# Nanobody variants against Sm D2

The target is small nuclear ribonucleoprotein Sm D2 from Brassicales.

Target sequence: MSVKNNTQVLINCRNNRKLLGRVRAFDRHCNMVLENVREMWTEVPKTGKGKKKALPVNRDRFISKMFLRGDSVIIVLRNPK

Starting nanobody, numbered sequentially along the chain: DVQLVESGGGLVQPGGSLRLSCAASGFTFSDYIMGWFRQAPGKEREFIGAISWTGIIAFYAVSEKGRFTISRDNSKNTLYLQMNSLRPEDTAVYYCAALGPDRYDLENFNYWGQGTLVTVSS

Structure prediction before any mutation:
């Protein structure tokens, strides 16, 4: 694990969510406490009008504090930007 | 069906210690993040801390300054709060809370106990 406490990270998760936040704590199973998190994802709304797909929509929300289960993590990028 | 029942509250002198327990039922305990909150008379409910599913990581509010320890025993479906060096300002109703399943945002606990009163007075 190359992530240190208080490091800004970008995390790709298995539920197609990206998390940009600060790591406050982690354990040997890669469970984490994150703070000041921007959760980001892209979704394609279901139109219901035949087979055309709507254009993708970017979504985000802010999470002040969260736990992240280590088994949901695909990639951790430290110090993005 | 989800039930959280706190116990262990009571009257304690300043400088004393107290351990609170929270018995959980009606759900798979190990699928939930657990937390402790308190509410002093006339004040808003205050976050004390939370503990991960496995119990290995805990996060604490800065205001408790290392006097409190959260632990859990998943084999007994029980959450604990060990409080040391108690002060009169620790007087409050203490609440057990659960977050889950598949939830992780510590501002949105979805199940709550009834609370147990802790009084710290000289």
């Amino acid at each position: 694990m190359s992530v240190k406490n208080n490091t800004q990270v970008l995390i790709n998760c298995r539920n197609n969510r990206k998390l940009l936040g600060r790591v406050r704590a982690f354990d040997r199973h890669c469970n984490m406490v994150l703070e000041n998190v921007r959760e980001m994802w892209t979704e394609v709304p279901k139109t219901g009008k035949g087979k055309k797909k709507a254009l993708p929509v970017n979504r985000d929300r802010f999470i002040s504090k969260m736990f992240l289960r280590g088994d949901s993590v695909i990639i951790v990028l430290r110090n993005p930007k | 069906d989800v039930q959280l029942v706190e116990s262990g509250g009571g009257l304690v002198q300043p400088g004393g210690s107290l351990r609170l327990s929270c018995a959980a039922s009606g759900f798979t305990f190990s699928d939930y993040i657990m937390g402790w909150f308190r509410q002093a008379p006339g004040k808003e409910r205050e976050f004390i801390g939370a503990i991960s599913w496995t119990g290995i990581i805990a996060f604490y509010a800065v205001s408790e300054k290392g006097r409190f320890t959260i632990s859990r025993d998943n084999s007994k479906n029980t959450l604990y709060l060990q409080m040391n060096s108690l002060r009169p300002e620790d007087t409050a109703v203490y609440y057990c809370a659960a977050l889950g399943p598949d939830r992780y945002d510590l501002e949105n606990f979805n199940y709550w106990g009834q609370g147990t009163l802790v009084t710290v007075s000289s």

All structures and binding changes here come from computational prediction, not measurement.

## Variant 1: D105T

D105T puts threonine in place of an aspartate in the nanobody's CDR3. The starting design cannot be placed reliably on the target, so the aspartate's partners are unknown. The variant is predicted to be a weaker binder than the starting design, which remains the current lead. Its placement is also uncertain, leaving no contacts to explain the loss.

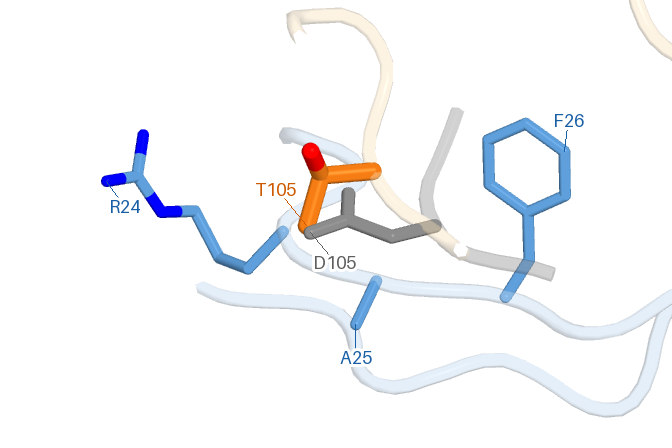
D105T near target R24, A25 and F26 (blue), with the old side chain gray, the new one orange and the old binder laid onto the new pose. Dashes in these pictures mark polar contacts in a single prediction; the description keeps to bonds found in a majority of the models.

## Variant 2: I57L

I57L exchanges a CDR2 isoleucine, whose contacts are likewise unknown, for its isomer. The predicted result for binding is a large gain, and this variant becomes the current lead. The nanobody now adopts a well-defined pose, with L57 against target S2, F26, N31, M32 and V33. Leucine branches farther from the backbone than isoleucine, which may let it fit this partly hydrophobic patch better.

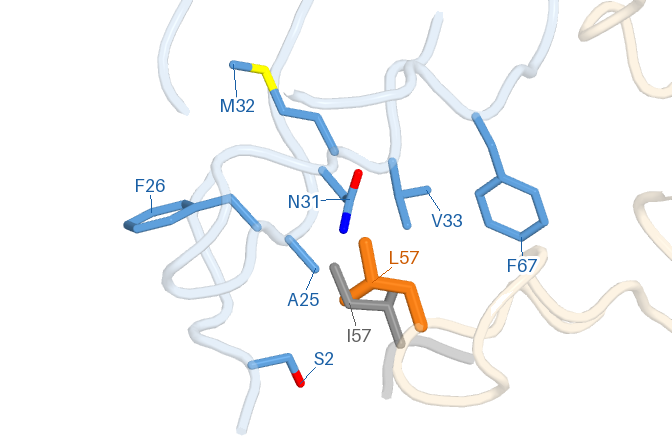
I57L among target S2, F26, N31, M32 and V33.

## Variant 3: L106F

L106F enlarges a CDR3 leucine that lies against target K65, M66 and F67 and shares a backbone hydrogen bond with K65. In modelled binding, this is a large regression from the current lead. The variant has no reliable pose, possibly because a rigid ring fits poorly where leucine meets the target strand.

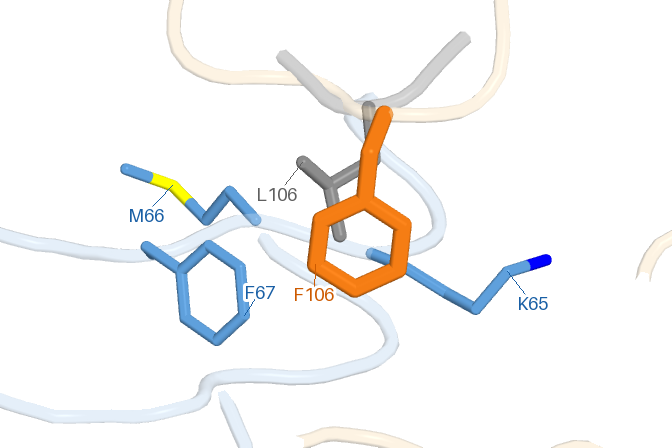
L106F beside target K65, M66 and F67.

## Variant 4: I33F

I33F introduces an aromatic ring in CDR1, where isoleucine touches target F67. The variant is predicted to bind far more weakly than the current lead. It can no longer be placed with confidence. Although aromatic rings can pair favorably, the space beside target F67 may be suited to isoleucine's particular shape.

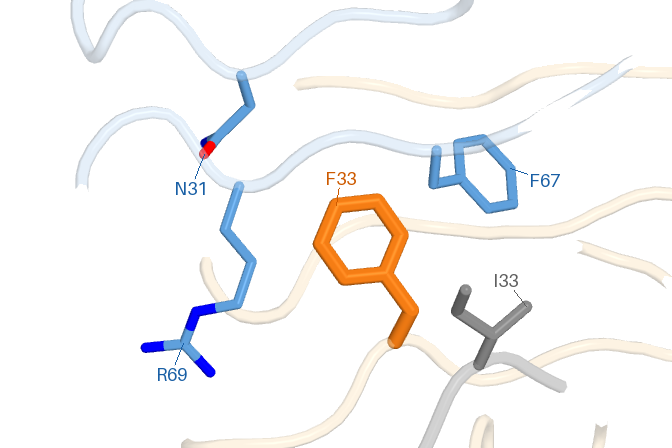
I33F with target N31, F67 and R69.

## Variant 5: F59N

F59N puts a small amide in place of a CDR2 ring that rests on target V33, E35, K65 and F67. Computed binding shows a large loss relative to the current lead. N59 keeps only V33 and F67. Nanobody I56 and L57 also lose touch with target M1 and S2, respectively, and nanobody E107 loses its salt bridge to target K65. The broad ring probably helps seat the neighboring loops.

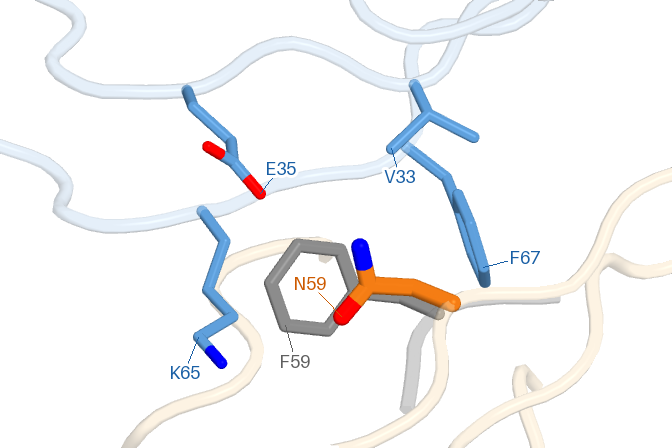
F59N facing target V33, E35, K65 and F67.

## Variant 6: D105N

D105N neutralizes the CDR3 aspartate, which in the current lead forms a salt bridge with target R61 and touches target I63. The prediction is a steep drop in binding. N105 still meets I63, but the salt bridge is gone. Since the two side chains are nearly the same shape, the missing charge is the likely cause.

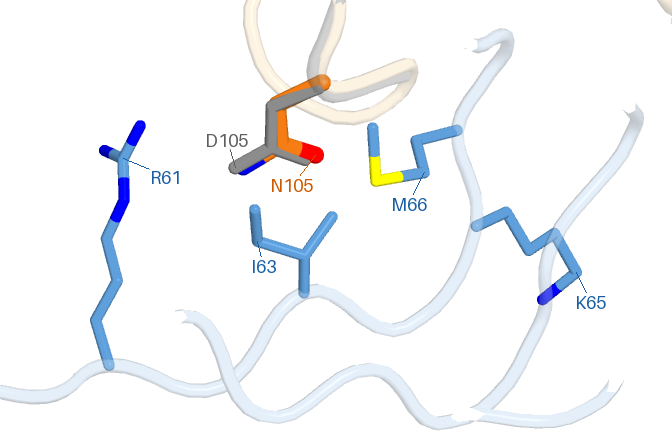
D105N near target R61, I63, K65 and M66.

## Variant 7: Y104P

Y104P replaces a CDR3 tyrosine that hydrogen-bonds to target E39, lies against E39 and M66, and pairs its backbone with that of target F67. The variant is expected to be a much weaker binder than the current lead. P104 retains only M66, and nanobody I56 loses contact with target M1. Proline has neither a phenol ring nor a backbone NH, which plausibly accounts for the lost hydrogen bonds.

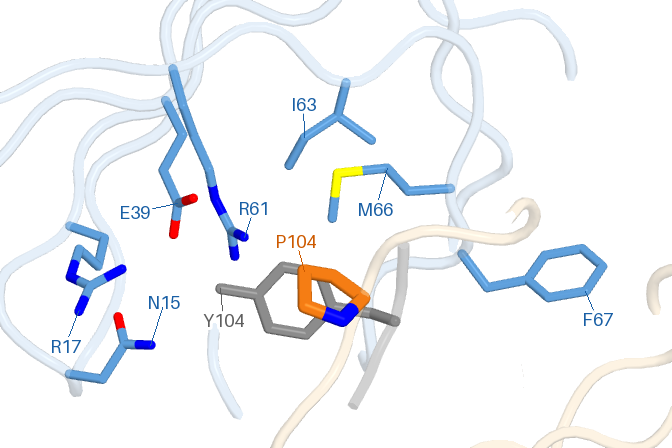
Y104P with target E39, I63, M66 and F67.

## Variant 8: L106W

L106W brings the largest side chain to the CDR3 position where leucine runs along target K65, M66 and F67, bonded to the K65 backbone. For binding, the computed result is a large loss against the current lead. No dependable pose emerges, so crowding by the indole ring is only a possible explanation.

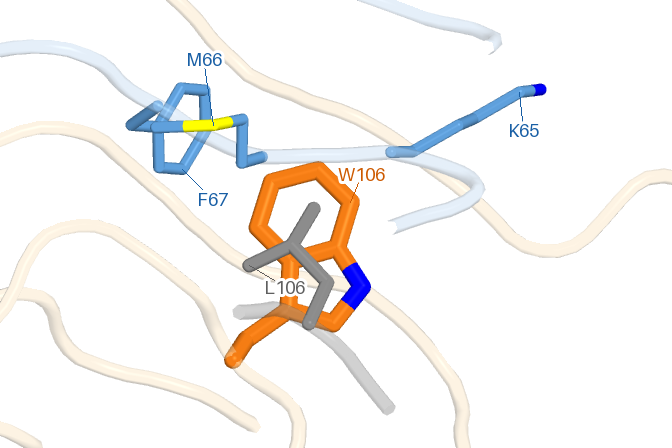
L106W alongside target K65, M66 and F67.

## Variant 9: W53P

W53P removes a CDR2 tryptophan that covers target F67, L68 and R69. Modelled binding falls far below that of the current lead. The nanobody's placement becomes uncertain. Proline gives up a wide packing surface and restricts the loop's backbone, and either effect could be responsible.

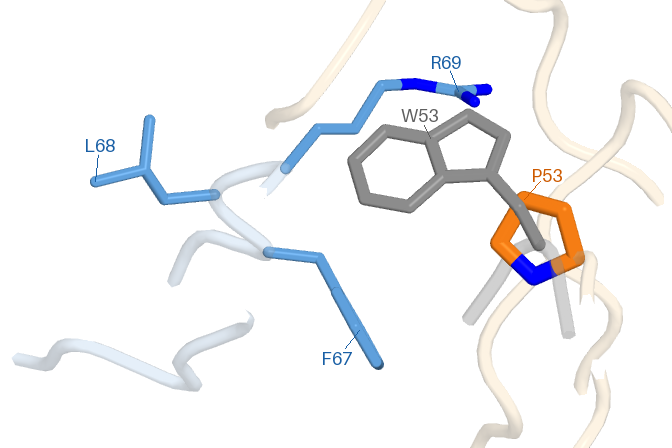
W53P next to target F67, L68 and R69.

## Variant 10: L106K

L106K places a flexible, positively charged side chain where the CDR3 leucine meets target K65, M66 and F67. This variant is predicted to be a far weaker binder than the current lead. Its contacts cannot be assigned reliably. Lysine probably suits the nonpolar M66 and F67 poorly, and target K65 may repel it.

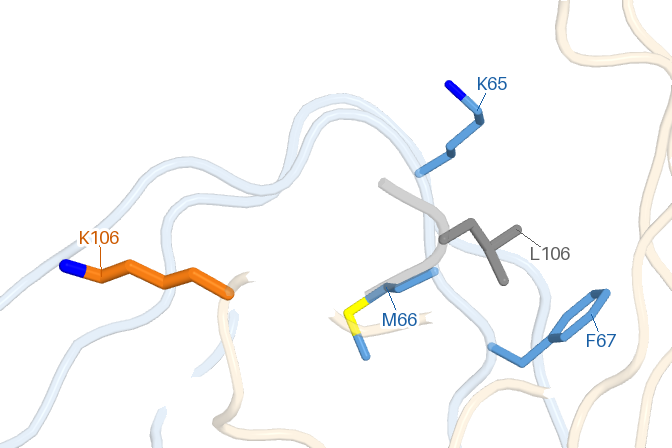
L106K laid onto the earlier design's pose, with target K65, M66 and F67.

## Variant 11: N108E

N108E lengthens a CDR3 residue that only grazes target R61 and gives it a negative charge. The predicted result is a gain in binding, making I57L/N108E the current lead. E108 forms a salt bridge with R61, while nanobody I56 loses its contact with target M1. The added charge pairing, at an arginine already engaged by nanobody D105, appears to outweigh that loss.

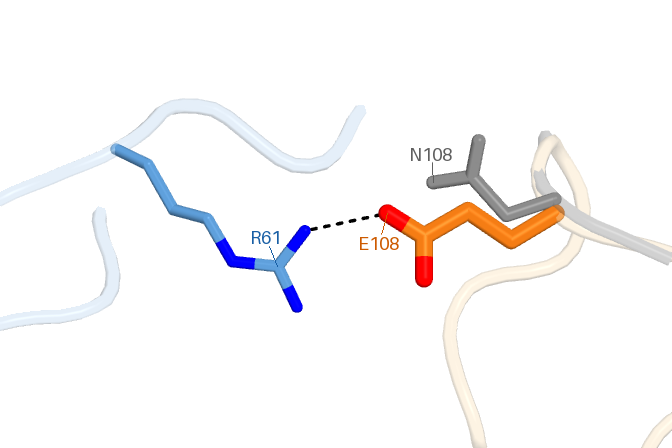
N108E beside target R61.

## Variant 12: Y104P

Y104P is now applied with E108 present. Here the tyrosine touches target E39, I63 and M66, with hydrogen bonds to E39 and the F67 backbone. Computed binding shows a large regression from the current lead. The variant has no trustworthy pose, suggesting that the added salt bridge cannot make up for the tyrosine's packing and backbone pairing.

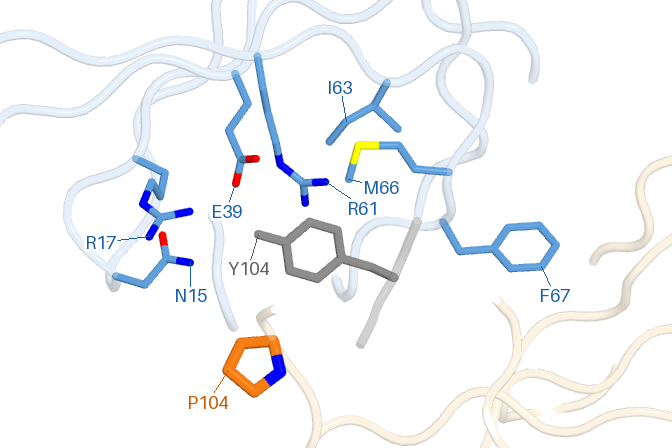
Y104P laid onto the earlier design's pose, near target E39, I63, M66 and F67.

## Variant 13: E107F

E107F replaces a CDR3 glutamate that hydrogen-bonds to target S64 and forms a salt bridge with target K65. The variant is expected to bind much more weakly than the current lead. Its position on the target is unresolved. A phenyl ring can make neither polar interaction, which is the likely reason.

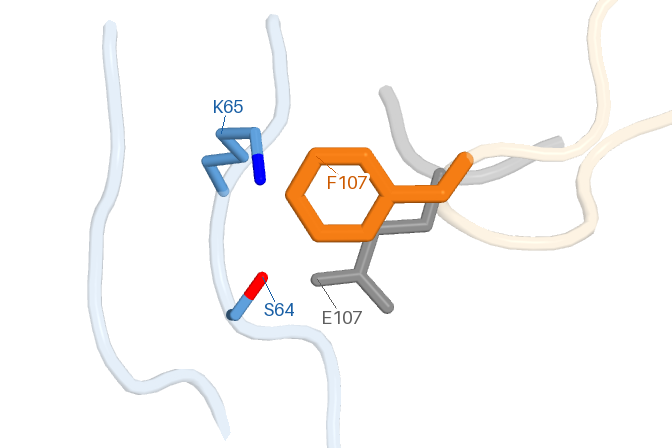
E107F laid onto the earlier design's pose, with target S64 and K65.

## Variant 14: L106F

L106F is made on the I57L/N108E background, where leucine still contacts target K65, M66 and F67. Predicted binding shows a large loss relative to the current lead. F106 keeps those contacts and the backbone bond to K65, but nanobody F59 parts from target F67 and nanobody E107 loses its salt bridge to K65. The ring seems to fit only at its neighbors' expense.

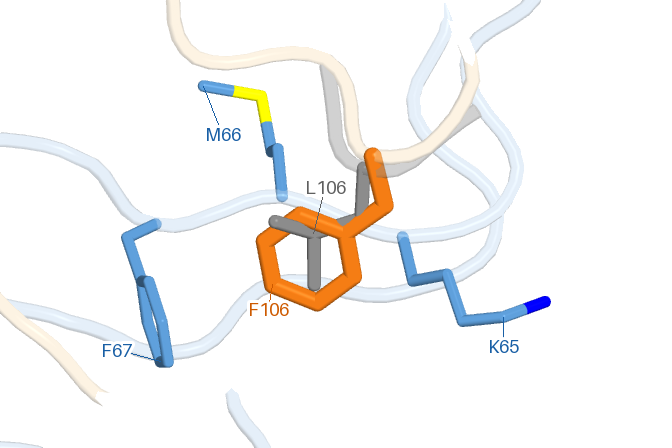
L106F against target K65, M66 and F67.

## Variant 15: D105E

D105E adds a methylene to the CDR3 aspartate that pairs with target R61 and touches target I63. In the prediction, binding drops sharply from the current lead. E105 preserves both interactions, yet nanobody Y104 no longer packs against target E39 or I63. Charge alone appears insufficient, as the longer side chain may shift the adjacent tyrosine.

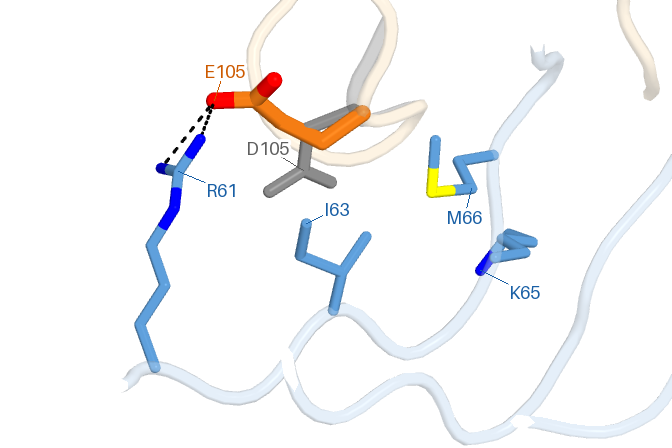
D105E with target R61, I63, K65 and M66.

## Variant 16: I33L

I33L moves the branch point of the CDR1 side chain that touches target F67. The variant is modelled as a far weaker binder than the current lead. L33 still touches F67, so the contacts do not explain the loss. Together with I33F, the result suggests that isoleucine's shape matters here beyond its hydrophobicity.

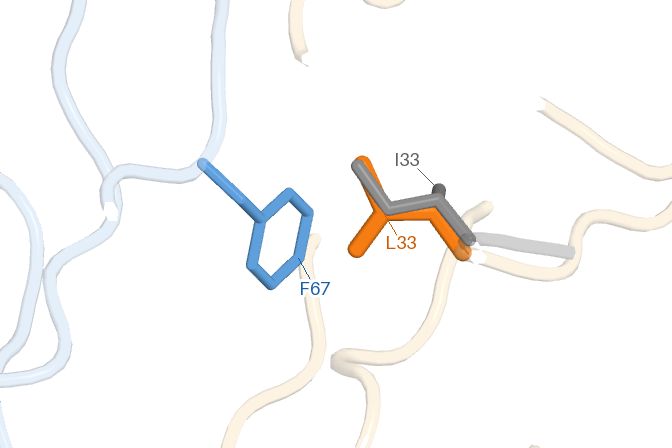
I33L beside target F67.

## Variant 17: S52N

S52N exchanges a CDR2 serine lying against target F67 for a somewhat larger polar residue. The computed result is a gain in binding, and the replacement joins I57L/N108E in the current lead. N52 also lies against F67, and no new partner accounts for the gain. The amide may fill the space more fully or steady the loop.

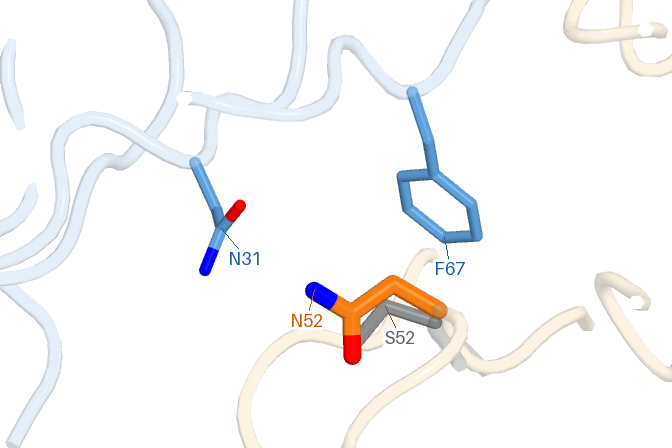
S52N near target N31 and F67.

## Variant 18: L106W

L106W is applied with N52 and E108 in place, replacing the leucine that contacts target K65, M66 and F67 and bonds to the K65 backbone. Predicted binding regresses heavily from the current lead. W106 touches the same residues but loses the backbone bond. Nanobody framework residue F47 also separates from target K65, and nanobody F59 from target E35 and F67. The bulky indole probably wedges the surfaces apart.

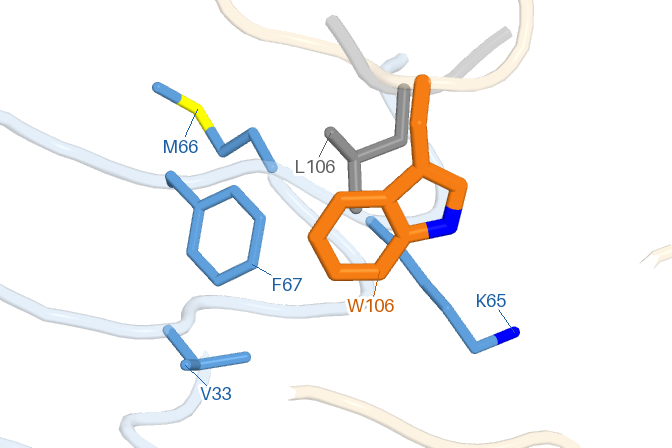
L106W among target V33, K65, M66 and F67.

## Resulting design

The best design of the series is S52N/I57L/N108E. It has a confidently modelled interface and is predicted to bind far better than the starting nanobody.

Final sequence: DVQLVESGGGLVQPGGSLRLSCAASGFTFSDYIMGWFRQAPGKEREFIGAINWTGILAFYAVSEKGRFTISRDNSKNTLYLQMNSLRPEDTAVYYCAALGPDRYDLEEFNYWGQGTLVTVSS

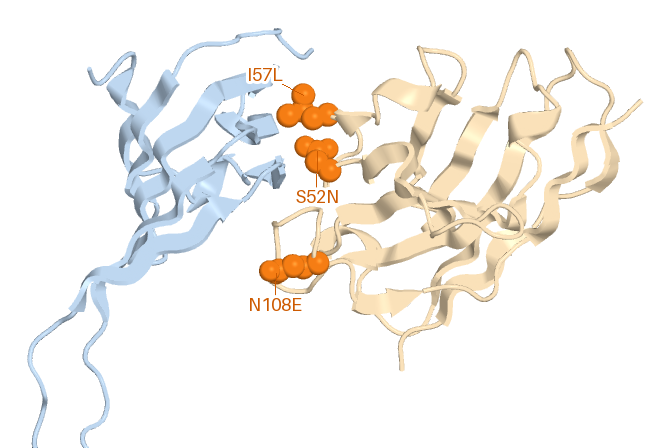
The whole final complex, with the target pale blue, the nanobody pale orange and the side chains of S52N/I57L/N108E as orange spheres.

## What the predictions favor against Sm D2

The predictions favor close packing around target F67, supplied by nanobody I33, A50, N52, W53, F59 and L106. Large aromatic side chains are preferred to the replacements tried at 53 and 59, and asparagine to serine at 52. Branching matters: position 33 favors isoleucine over leucine, while position 57, on the patch around target F26 and V33, favors the reverse.

In CDR3, the favored arrangement has Y104 and L106 pairing backbones with target F67 and K65, and Y104 also hydrogen-bonding to target E39. Acidic side chains meet the target's basic ones, with a short aspartate at 105 and a glutamate at 108 for R61, and a glutamate at 107 for K65.

The predictions argue against proline at 53 or 104, aromatic bulk at 33 or 106, positive charge at 106, loss of the acid at 105 or 107, and a longer acid at 105. A replacement that keeps its own contacts can still weaken predicted binding, apparently by disturbing those of its neighbors.